Antibody mutations against a Dickeya DUF6678 family protein

Target, a DUF6678 family protein from Dickeya: MNNTKWNEIRQVMVNMPSPPLWKTTALNGYESAPDGEWFYHFNEGGYSDIQYLDVLTNSPEQHAVIGKILSAIHLPGVETPTGYRIFGYADSASSISYL

Starting antibody Fv, numbered sequentially along each chain: VH: QVQLTESGPGLVAPSQSLSITCTVSGFSLTYYDVHWVRQPPGKGLEWLVVIQNDGKKYYNSALKSRLSISKDNSKSQVFLKMNSLQTDDTAMYYCARLSSGYYWGQGTTLTVSS VL: DIELTQSPATLSVTPGDSVSLSCRASQSFEEMFHWYQQKSHESPRLLIKYASRLESGIPSRFSGSGSGTDFTLSINSVETEDFGMYFCQQDDLYLITFGGGTKLEIK

Backbone model:
């Protein structure tokens, strides 16, 4: 996924009154801790090593709002039991889900 | 609801140290950054320091030699220490969350006087 | 460090007047510029974030504009509850500074 799409996610979350938590998994397998800081932390060091982003929703209301927002950006990702997963890179297996 | 509350000694003699505590509720210190800002009586605001969710710290460069910050995530507390106090350190001291939601404590007054 | 210069230092107005408050930065910065209100004996209250975005719960008579080094807070038809101090803030990668403030007072 390109930097423009990552920046779109960041800007939307920064502008929310109560944005969700997030965490990333890097290409080398490193998982970040859950984080609430989209402005200062999310773009730190760039986006190129992000295998996937987990957006963690904590209520049905937040889940619905976040799902609508992410779908409007048209992102490669899936709904998860705890929120949404956005793919930085696709597996070669071909079936890329979009939100 | 998000709240931050400062507590400190109120009155301190010159050359002593300030220790003040910020207690937070409604959010976890493992997810968000906390800042300290002071305001001398009748004057503007001066940013002091931030401690990030992962414990990284950034200081006002003019005050760095006298400041330290730490936190206890399990107690939801952030601790500010300032050494070598002088009378011009007299101010209201605030802890605050300054992005991804903007919340200020009520502040605690420090008076540095002999 | 980026210095923020607010002008005027004091505005004396009658309720119903419209006013503009200025904040000028000593150099351009990329990211965060905010306006706060502080009433007597209260902590600061965020009004405008990112130069022009109204914070939730703030009346629409407040607006912000500007970019680069010159920023403006406008209050259309001042109400009695608006009197107090106003200050600007910038953040350039944790180099946070505040303006010296503008006092809005009743004429």
């Amino acid at each position: 996924m390109n930097n423009t799409k990552w920046n779109e996610i960041r800007q939307v979350m920064v502008n929310m009154p109560s944005p969700p938590l997030w965490k990333t998994t890097a290409l080398n397998g490193y998982e970040s801790a859950p984080d609430g800081e989209w402005f200062y932390h999310f773009n730190e060091g760039g986006y190129s090593d992000i295998q996937y982003l987990d957006v963690l929703t904590n209520s049905p209301e937040q889940h619905a709002v976040i799902g609508k927002i992410l779908s409007a950006i048209h992102l490669p990702g899936v709904e998860t039991p705890t929120g949404y997963r956005i793919f930085g890179y696709a597996d070669s297996a071909s079936s890329i889900s979009y939100l | 609801q998000v709240q931050l509350t400062e507590s400190g000694p109120g009155l301190v003699a010159p050359s002593q140290s300030l220790s003040i505590t910020c207690t937070v509720s409604g959010f976890s210190l493992t997810y968000y950054d906390v800042h300290w800002v002071r305001q001398p009586p009748g004057k503007g605001l001066e940013w002091l320091v931030v401690i990030q969710n992962d414990g990284k710290k950034y200081y006002n460069s003019a005050l760095k030699s006298r400041l330290s910050i730490s936190k206890d995530n399990s107690k939801s507390q952030v601790f500010l220490k300032m050494n070598s106090l002088q009378t011009d350190d007299t101010a209201m001291y605030y802890c605050a969350r300054l992005s991804s939601g903007y919340y200020w404590g009520q502040g605690t007054t420090l008076t540095v006087s002999s | 460090d980026i210095e923020l210069t607010q002008s005027p230092a004091t505005l004396s107005v009658t309720p119903g007047d419209s006013v503009s408050l200025s904040c000028r930065a000593s150099q351009s910065f990329e990211e965060m510029f905010h306006w706060y209100q502080q009433k007597s004996h209260e902590s600061p209250r965020l009004l405008i974030k990112y130069a022009s975005r109204l914070e939730s719960g703030i009346p629409s008579r407040f607006s912000g504009s500007g970019s680069g080094t010159d920023f403006t807070l406008s209050i259309n038809s001042v109400e009695t509850e608006d009197f107090g101090m106003y200050f600007c803030q910038q953040d350039d990668l944790y180099l946070i500074t505040f303006g010296g403030g503008t006092k809005l007072e009743i004429k």

All structures and binding outcomes here are computed predictions, not measurements.

1. Mutating heavy-chain Gln52 to Phe leaves predicted binding about the same. In CDR-H2, the glutamine hydrogen-bonds to target His41 and packs against it, whereas phenylalanine, which lacks the polar amide, only grazes it. That hydrogen bond therefore seems dispensable, and the starting design remains the best so far.

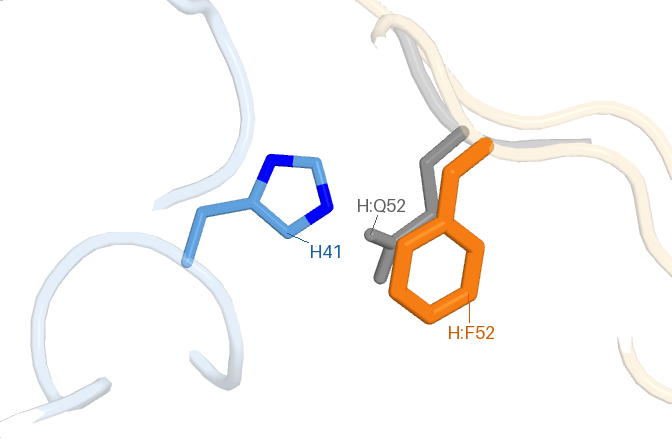
Heavy-chain Gln52 to Phe beside target His41, with the old side chain gray, the new one orange and the target blue. In every panel, a dashed line is a polar contact in that particular model; the text goes by what most predictions agree on, which may be fewer bonds.

2. With light-chain Arg53 changed to Lys, the design scores level with the starting one. This CDR-L2 arginine hydrogen-bonds to and rests against Asn15, on a target helix. The shorter lysine keeps the charge but makes no lasting contact, suggesting that the interaction contributes little. Arginine stays.

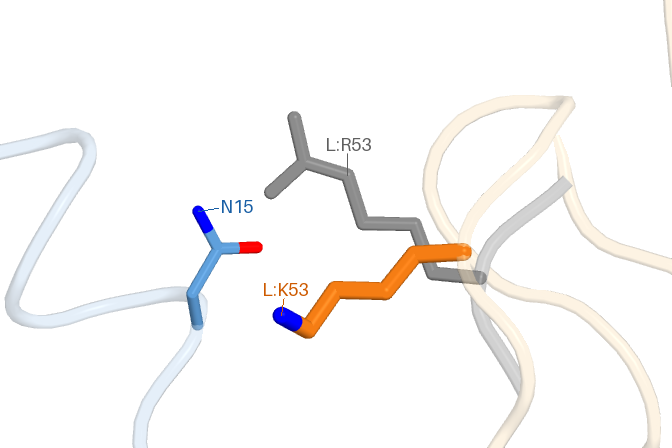
Light-chain Arg53 to Lys, with target Asn15.

3. Heavy-chain Asn53 to Phe is predicted to bind far worse. From CDR-H2, the asparagine hydrogen-bonds to target Asp35 and packs against His41. The variant cannot be placed reliably on the target, so its contacts are unknown, but a bulky nonpolar ring probably makes a poor substitute for an amide beside a carboxylate.

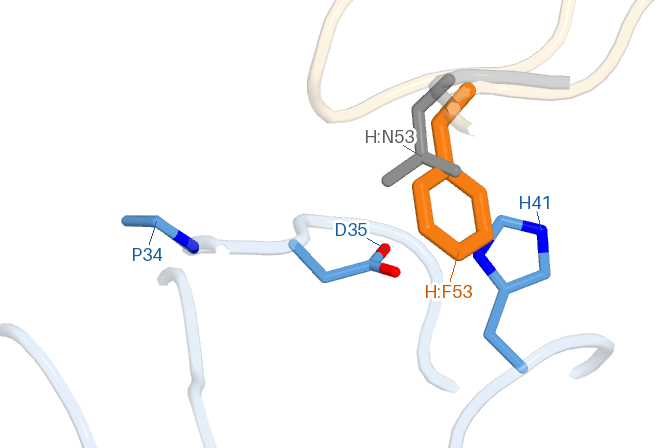
Heavy-chain Asn53 to Phe, overlaid on the earlier design's pose, with target Pro34, Asp35 and His41.

4. Changing heavy-chain Ser100 to Arg is predicted to destabilize the complex severely. The CDR-H3 serine hydrogen-bonds to target Glu37. Although arginine might seem a natural partner for glutamate, no dependable binding arrangement emerges. One possibility is that the site has room for a hydroxyl but not for a long, charged side chain.

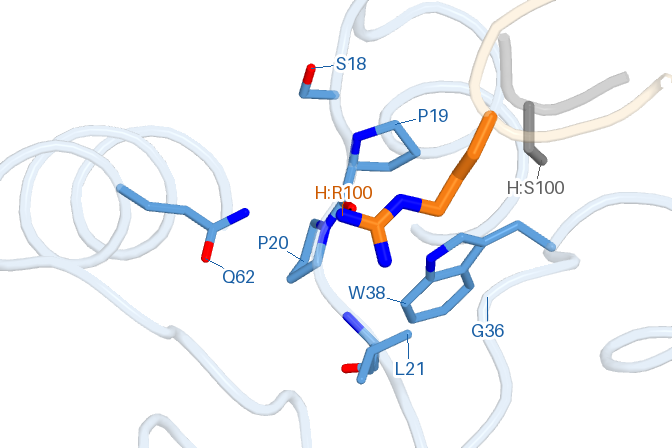
Heavy-chain Ser100 to Arg, with target residues including Pro19, Leu21, Gly36 and Trp38.

5. Heavy-chain Tyr31 to Gly scores below the best design so far. This CDR-H1 tyrosine lies against target Leu21 and Pro34, while its backbone hydrogen-bonds to that of Gly36. The variant's placement is uncertain. Glycine could in principle keep the backbone bond, so the likely costs are lost ring packing and a floppier loop.

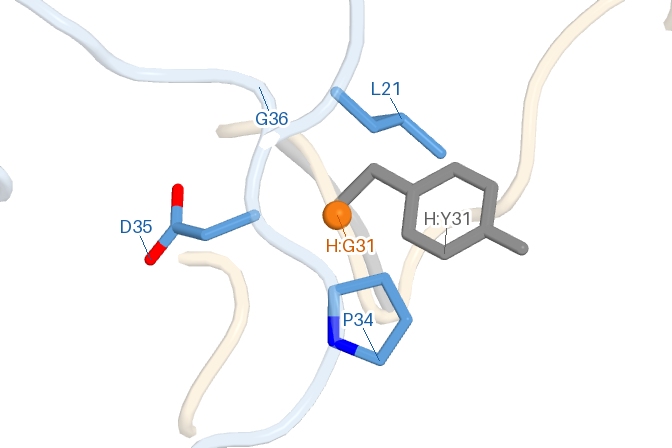
Heavy-chain Tyr31 to Gly, with target Leu21, Pro34, Asp35 and Gly36.

6. Heavy-chain Asn53 to Pro comes out far behind in the prediction, with no trustworthy model of the complex. Proline cannot donate asparagine's hydrogen bond to target Asp35, and it also constrains the backbone. Since phenylalanine fares similarly despite its very different shape, the missing polar group is a plausible common cause.

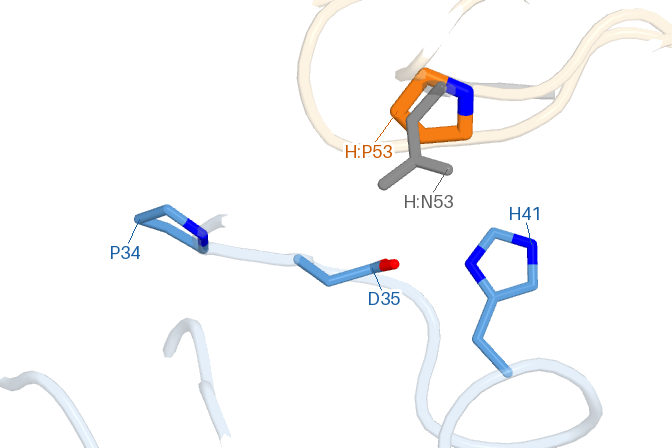
Heavy-chain Asn53 to Pro, with target Pro34, Asp35 and His41.

7. Light-chain Ile96 to Val is predicted to improve binding. Neither side chain at this CDR-L3 position contacts the target consistently, but other light-chain contacts shift. Arg53 gains a hydrogen bond to target Gln11, and Leu93 now packs against Tyr40. Meanwhile, Glu31 loses its packing on target Phe39, and Asp91 its hydrogen bond to Tyr40. Trimming one carbon may let the loop settle differently. This becomes the best design so far, and Val96 is carried forward.

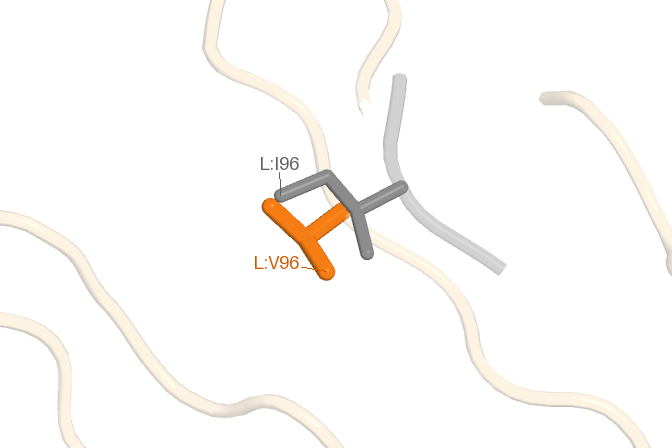
Light-chain Ile96 to Val, with no target residue near enough to draw.

8. Adding heavy-chain Tyr58 to Asp gives a design that scores above the Val96 design. This CDR-H2 position has no persistent target contact before or after. Elsewhere, heavy-chain Tyr31 gains packing on target Asp35, heavy-chain Asn53 on His41, and light-chain Glu31 on Phe39. Heavy-chain Ser100 loses a hydrogen bond to the target's Gly36 backbone, and light-chain Tyr94 stops packing on His41. The benefit appears indirect, and these exchanges do not pinpoint its source. The best design so far now carries both Asp58 and Val96.

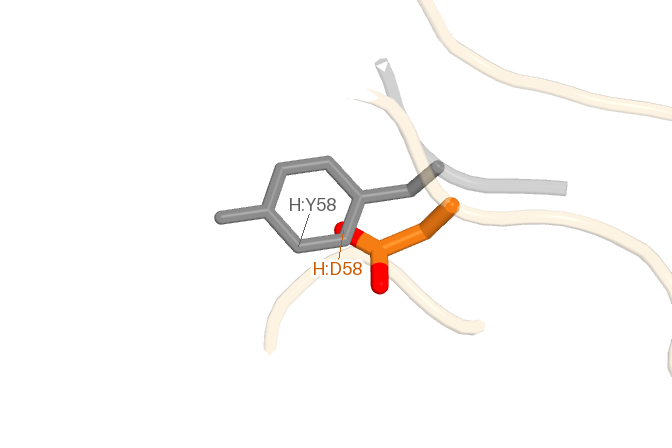
Heavy-chain Tyr58 to Asp, with no target residue close enough to show.

9. Heavy-chain Tyr32 to Arg is predicted to impair binding greatly. The CDR-H1 tyrosine lies against target Gly36, whose lack of a side chain lets a flat ring approach the backbone closely. Where the arginine variant sits is unclear, but a flexible, charged side chain may be unable to reproduce that fit.

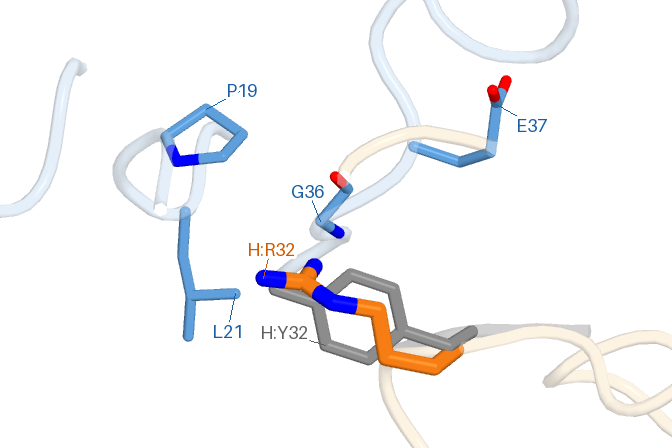
Heavy-chain Tyr32 to Arg, with target Pro19, Leu21, Gly36 and Glu37.

10. When light-chain Tyr94 becomes Leu, the design scores far below the best so far. Both residues at this CDR-L3 position pack against target Tyr40. Farther away, however, light-chain Lys49 loses its hydrogen bond to the target's Asn15 backbone, and light-chain Ser56 leaves Pro17. Merely touching Tyr40 seems insufficient, and the aromatic side chain may help seat the whole light chain.

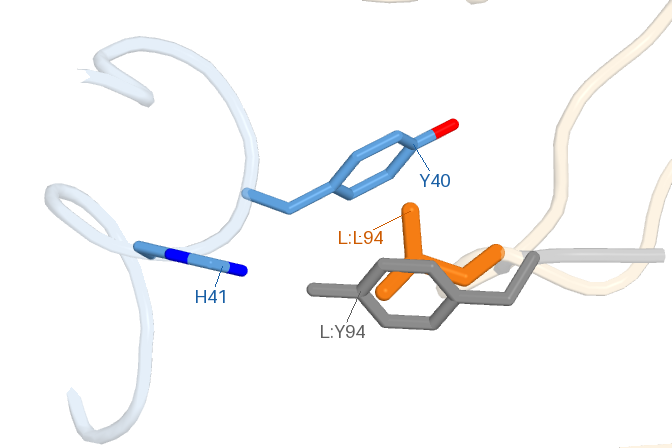
Light-chain Tyr94 to Leu, with target Tyr40 and His41.

11. Light-chain Leu93 to Pro is predicted to bind much worse. The CDR-L3 leucine packs against target Tyr40 and hydrogen-bonds to it through its backbone. Proline keeps the packing but loses the bond. Light-chain Tyr94 gains a hydrogen bond to target His41, yet heavy-chain Tyr31 parts from Asp35, light-chain Arg53 from Gln11, and light-chain Ser56 from Pro17. Proline's rigid ring and missing backbone NH probably disrupt the loop's fit.

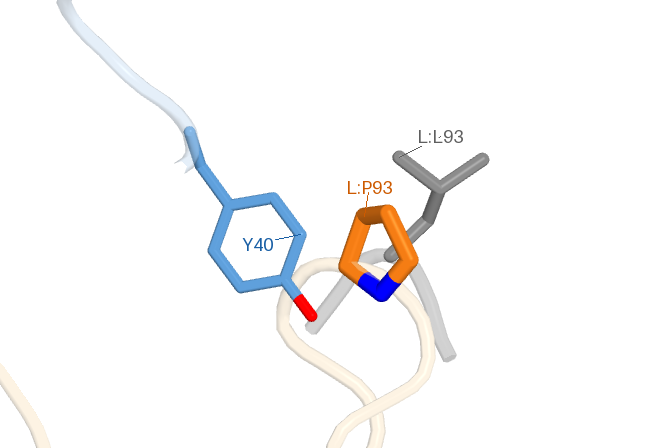
Light-chain Leu93 to Pro, with target Tyr40.

12. Mutating light-chain Tyr94 to Glu is predicted to destabilize the complex strongly. Glutamate still packs against target Tyr40, but brings its negative charge close to target Glu37. Packing is also lost between heavy-chain Tyr31 and Asp35, light-chain Glu31 and Phe39, and light-chain Ser56 and Pro17. Repulsion may contribute, but neutral leucine also scores far lower here, so losing the tyrosine is the explanation that fits both.

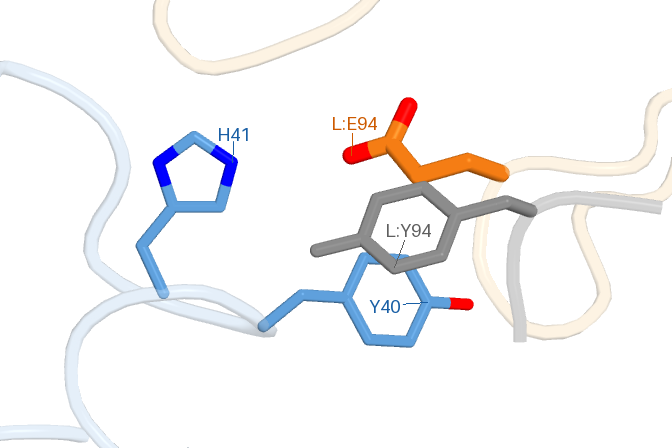
Light-chain Tyr94 to Glu, with target Tyr40 and His41.

13. Light-chain Ser56 to Val makes no appreciable difference to predicted binding. Serine and valine both rest against target Pro17 from CDR-L2. A nonpolar side chain ought to suit a proline ring, but this contact seems to gain nothing from it, and serine is kept.

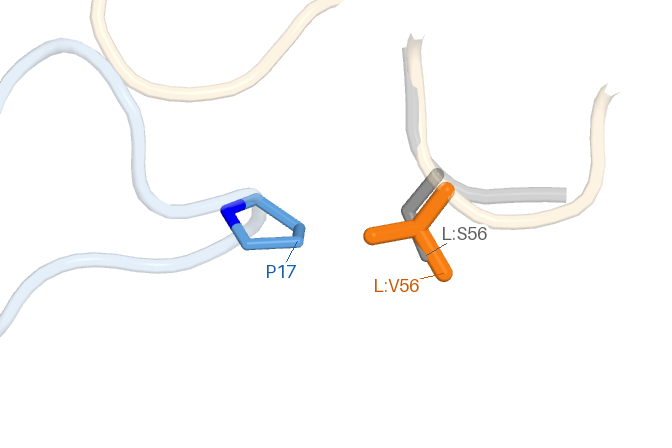
Light-chain Ser56 to Val, with target Pro17.

14. With light-chain Leu93 changed to Asp, the prediction is roughly a tie. Aspartate gives up the packing on target Tyr40 but preserves the backbone hydrogen bond, while light-chain Glu31 loses its packing on Phe39. Proline at position 93 makes the opposite trade and scores far lower, which suggests that the backbone matters more than the side chain here. Leucine stays.

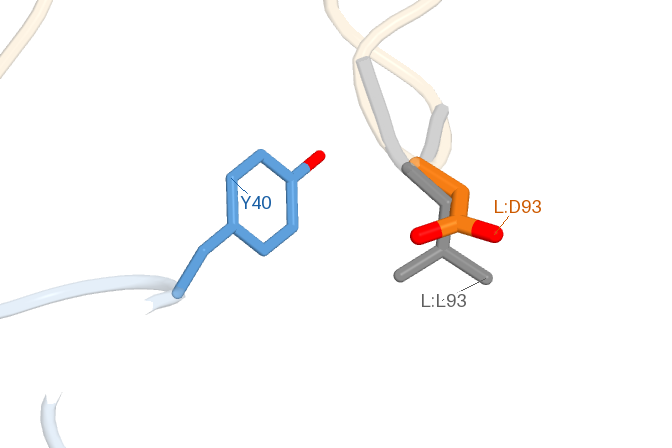
Light-chain Leu93 to Asp, with target Tyr40.

15. Heavy-chain Thr30 to Ser comes out behind in the prediction. Either residue only brushes target Pro34, so the contacts do not explain the drop. Threonine's extra methyl group might help shape CDR-H1 next to Tyr31 and Tyr32, though that is conjecture.

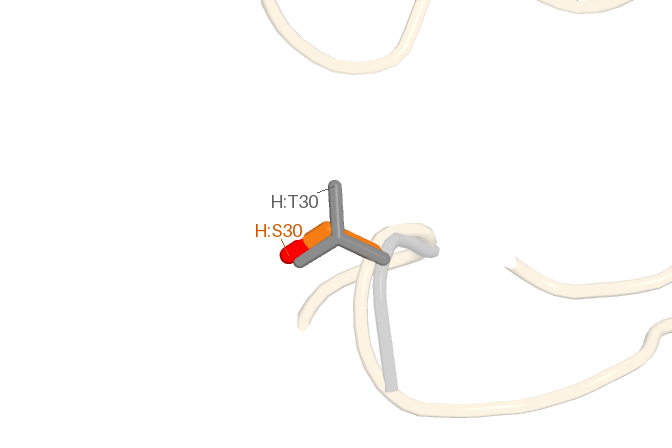
Heavy-chain Thr30 to Ser, with no target residue drawn.

16. Light-chain Ser56 to Leu scores about even with the best design so far. Leucine maintains the packing on target Pro17, while light-chain Glu31 loses its packing on Phe39. As with valine, extra nonpolar bulk brings no evident benefit, and the mutation is not retained.

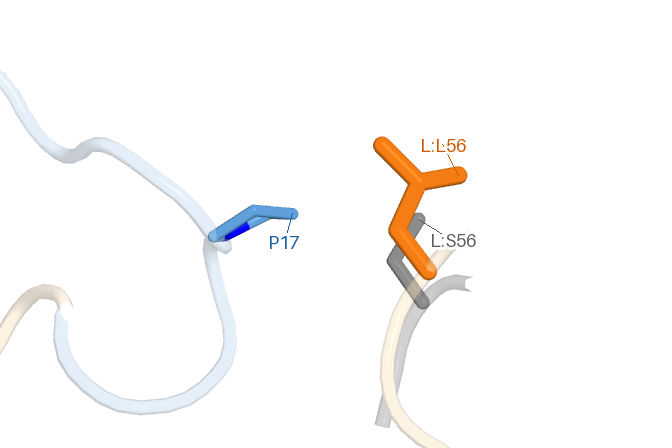
Light-chain Ser56 to Leu, with target Pro17.

The best design overall is design 8, combining light-chain Ile96 to Val with heavy-chain Tyr58 to Asp. It is predicted to bind far better than the starting antibody, with moderate confidence in the modeled interface.

Final sequence: VH: QVQLTESGPGLVAPSQSLSITCTVSGFSLTYYDVHWVRQPPGKGLEWLVVIQNDGKKDYNSALKSRLSISKDNSKSQVFLKMNSLQTDDTAMYYCARLSSGYYWGQGTTLTVSS VL: DIELTQSPATLSVTPGDSVSLSCRASQSFEEMFHWYQQKSHESPRLLIKYASRLESGIPSRFSGSGSGTDFTLSINSVETEDFGMYFCQQDDLYLVTFGGGTKLEIK

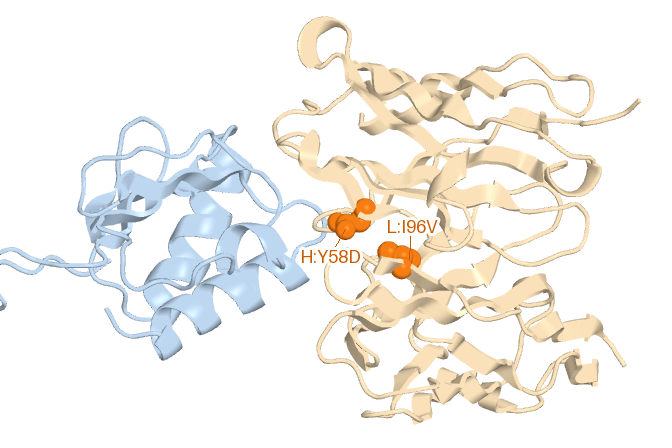
The final complex, with the target pale blue, the antibody pale orange and the mutated side chains as orange spheres.

Against this target, the predictions favor a close fit along the stretch from Pro34 to His41. On the heavy chain, that means aromatic Tyr31 against target Leu21, Pro34 and Asp35, aromatic Tyr32 against Gly36, and threonine beside them at position 30. Small polar side chains suit the neighboring sites, with heavy-chain Asn53 bonding to target Asp35 and Ser100 to the Trp38 backbone. Heavy-chain Asp33, Ser99 and Lys56 pair with target His41, Glu37 and Glu44 respectively, although their importance is untested.

The light chain gathers around target Phe39 and Tyr40, using Glu31, Met32, Tyr50, Asp91, Leu93 and Tyr94. Here the predictions favor tyrosine at position 94 and a backbone at 93 that can hydrogen-bond to Tyr40. Heavy-chain position 52 and light-chain positions 53 and 56 tolerate the substitutions tried.

The predictions argue against removing the tyrosines at heavy-chain 31 and 32 or light-chain 94, placing proline at heavy-chain 53 or light-chain 93, and putting bulky residues at heavy-chain 53 or 100. They favor keeping these contacts while using smaller side chains at two positions that lack steady target contact: valine at light-chain 96 and aspartate at heavy-chain 58.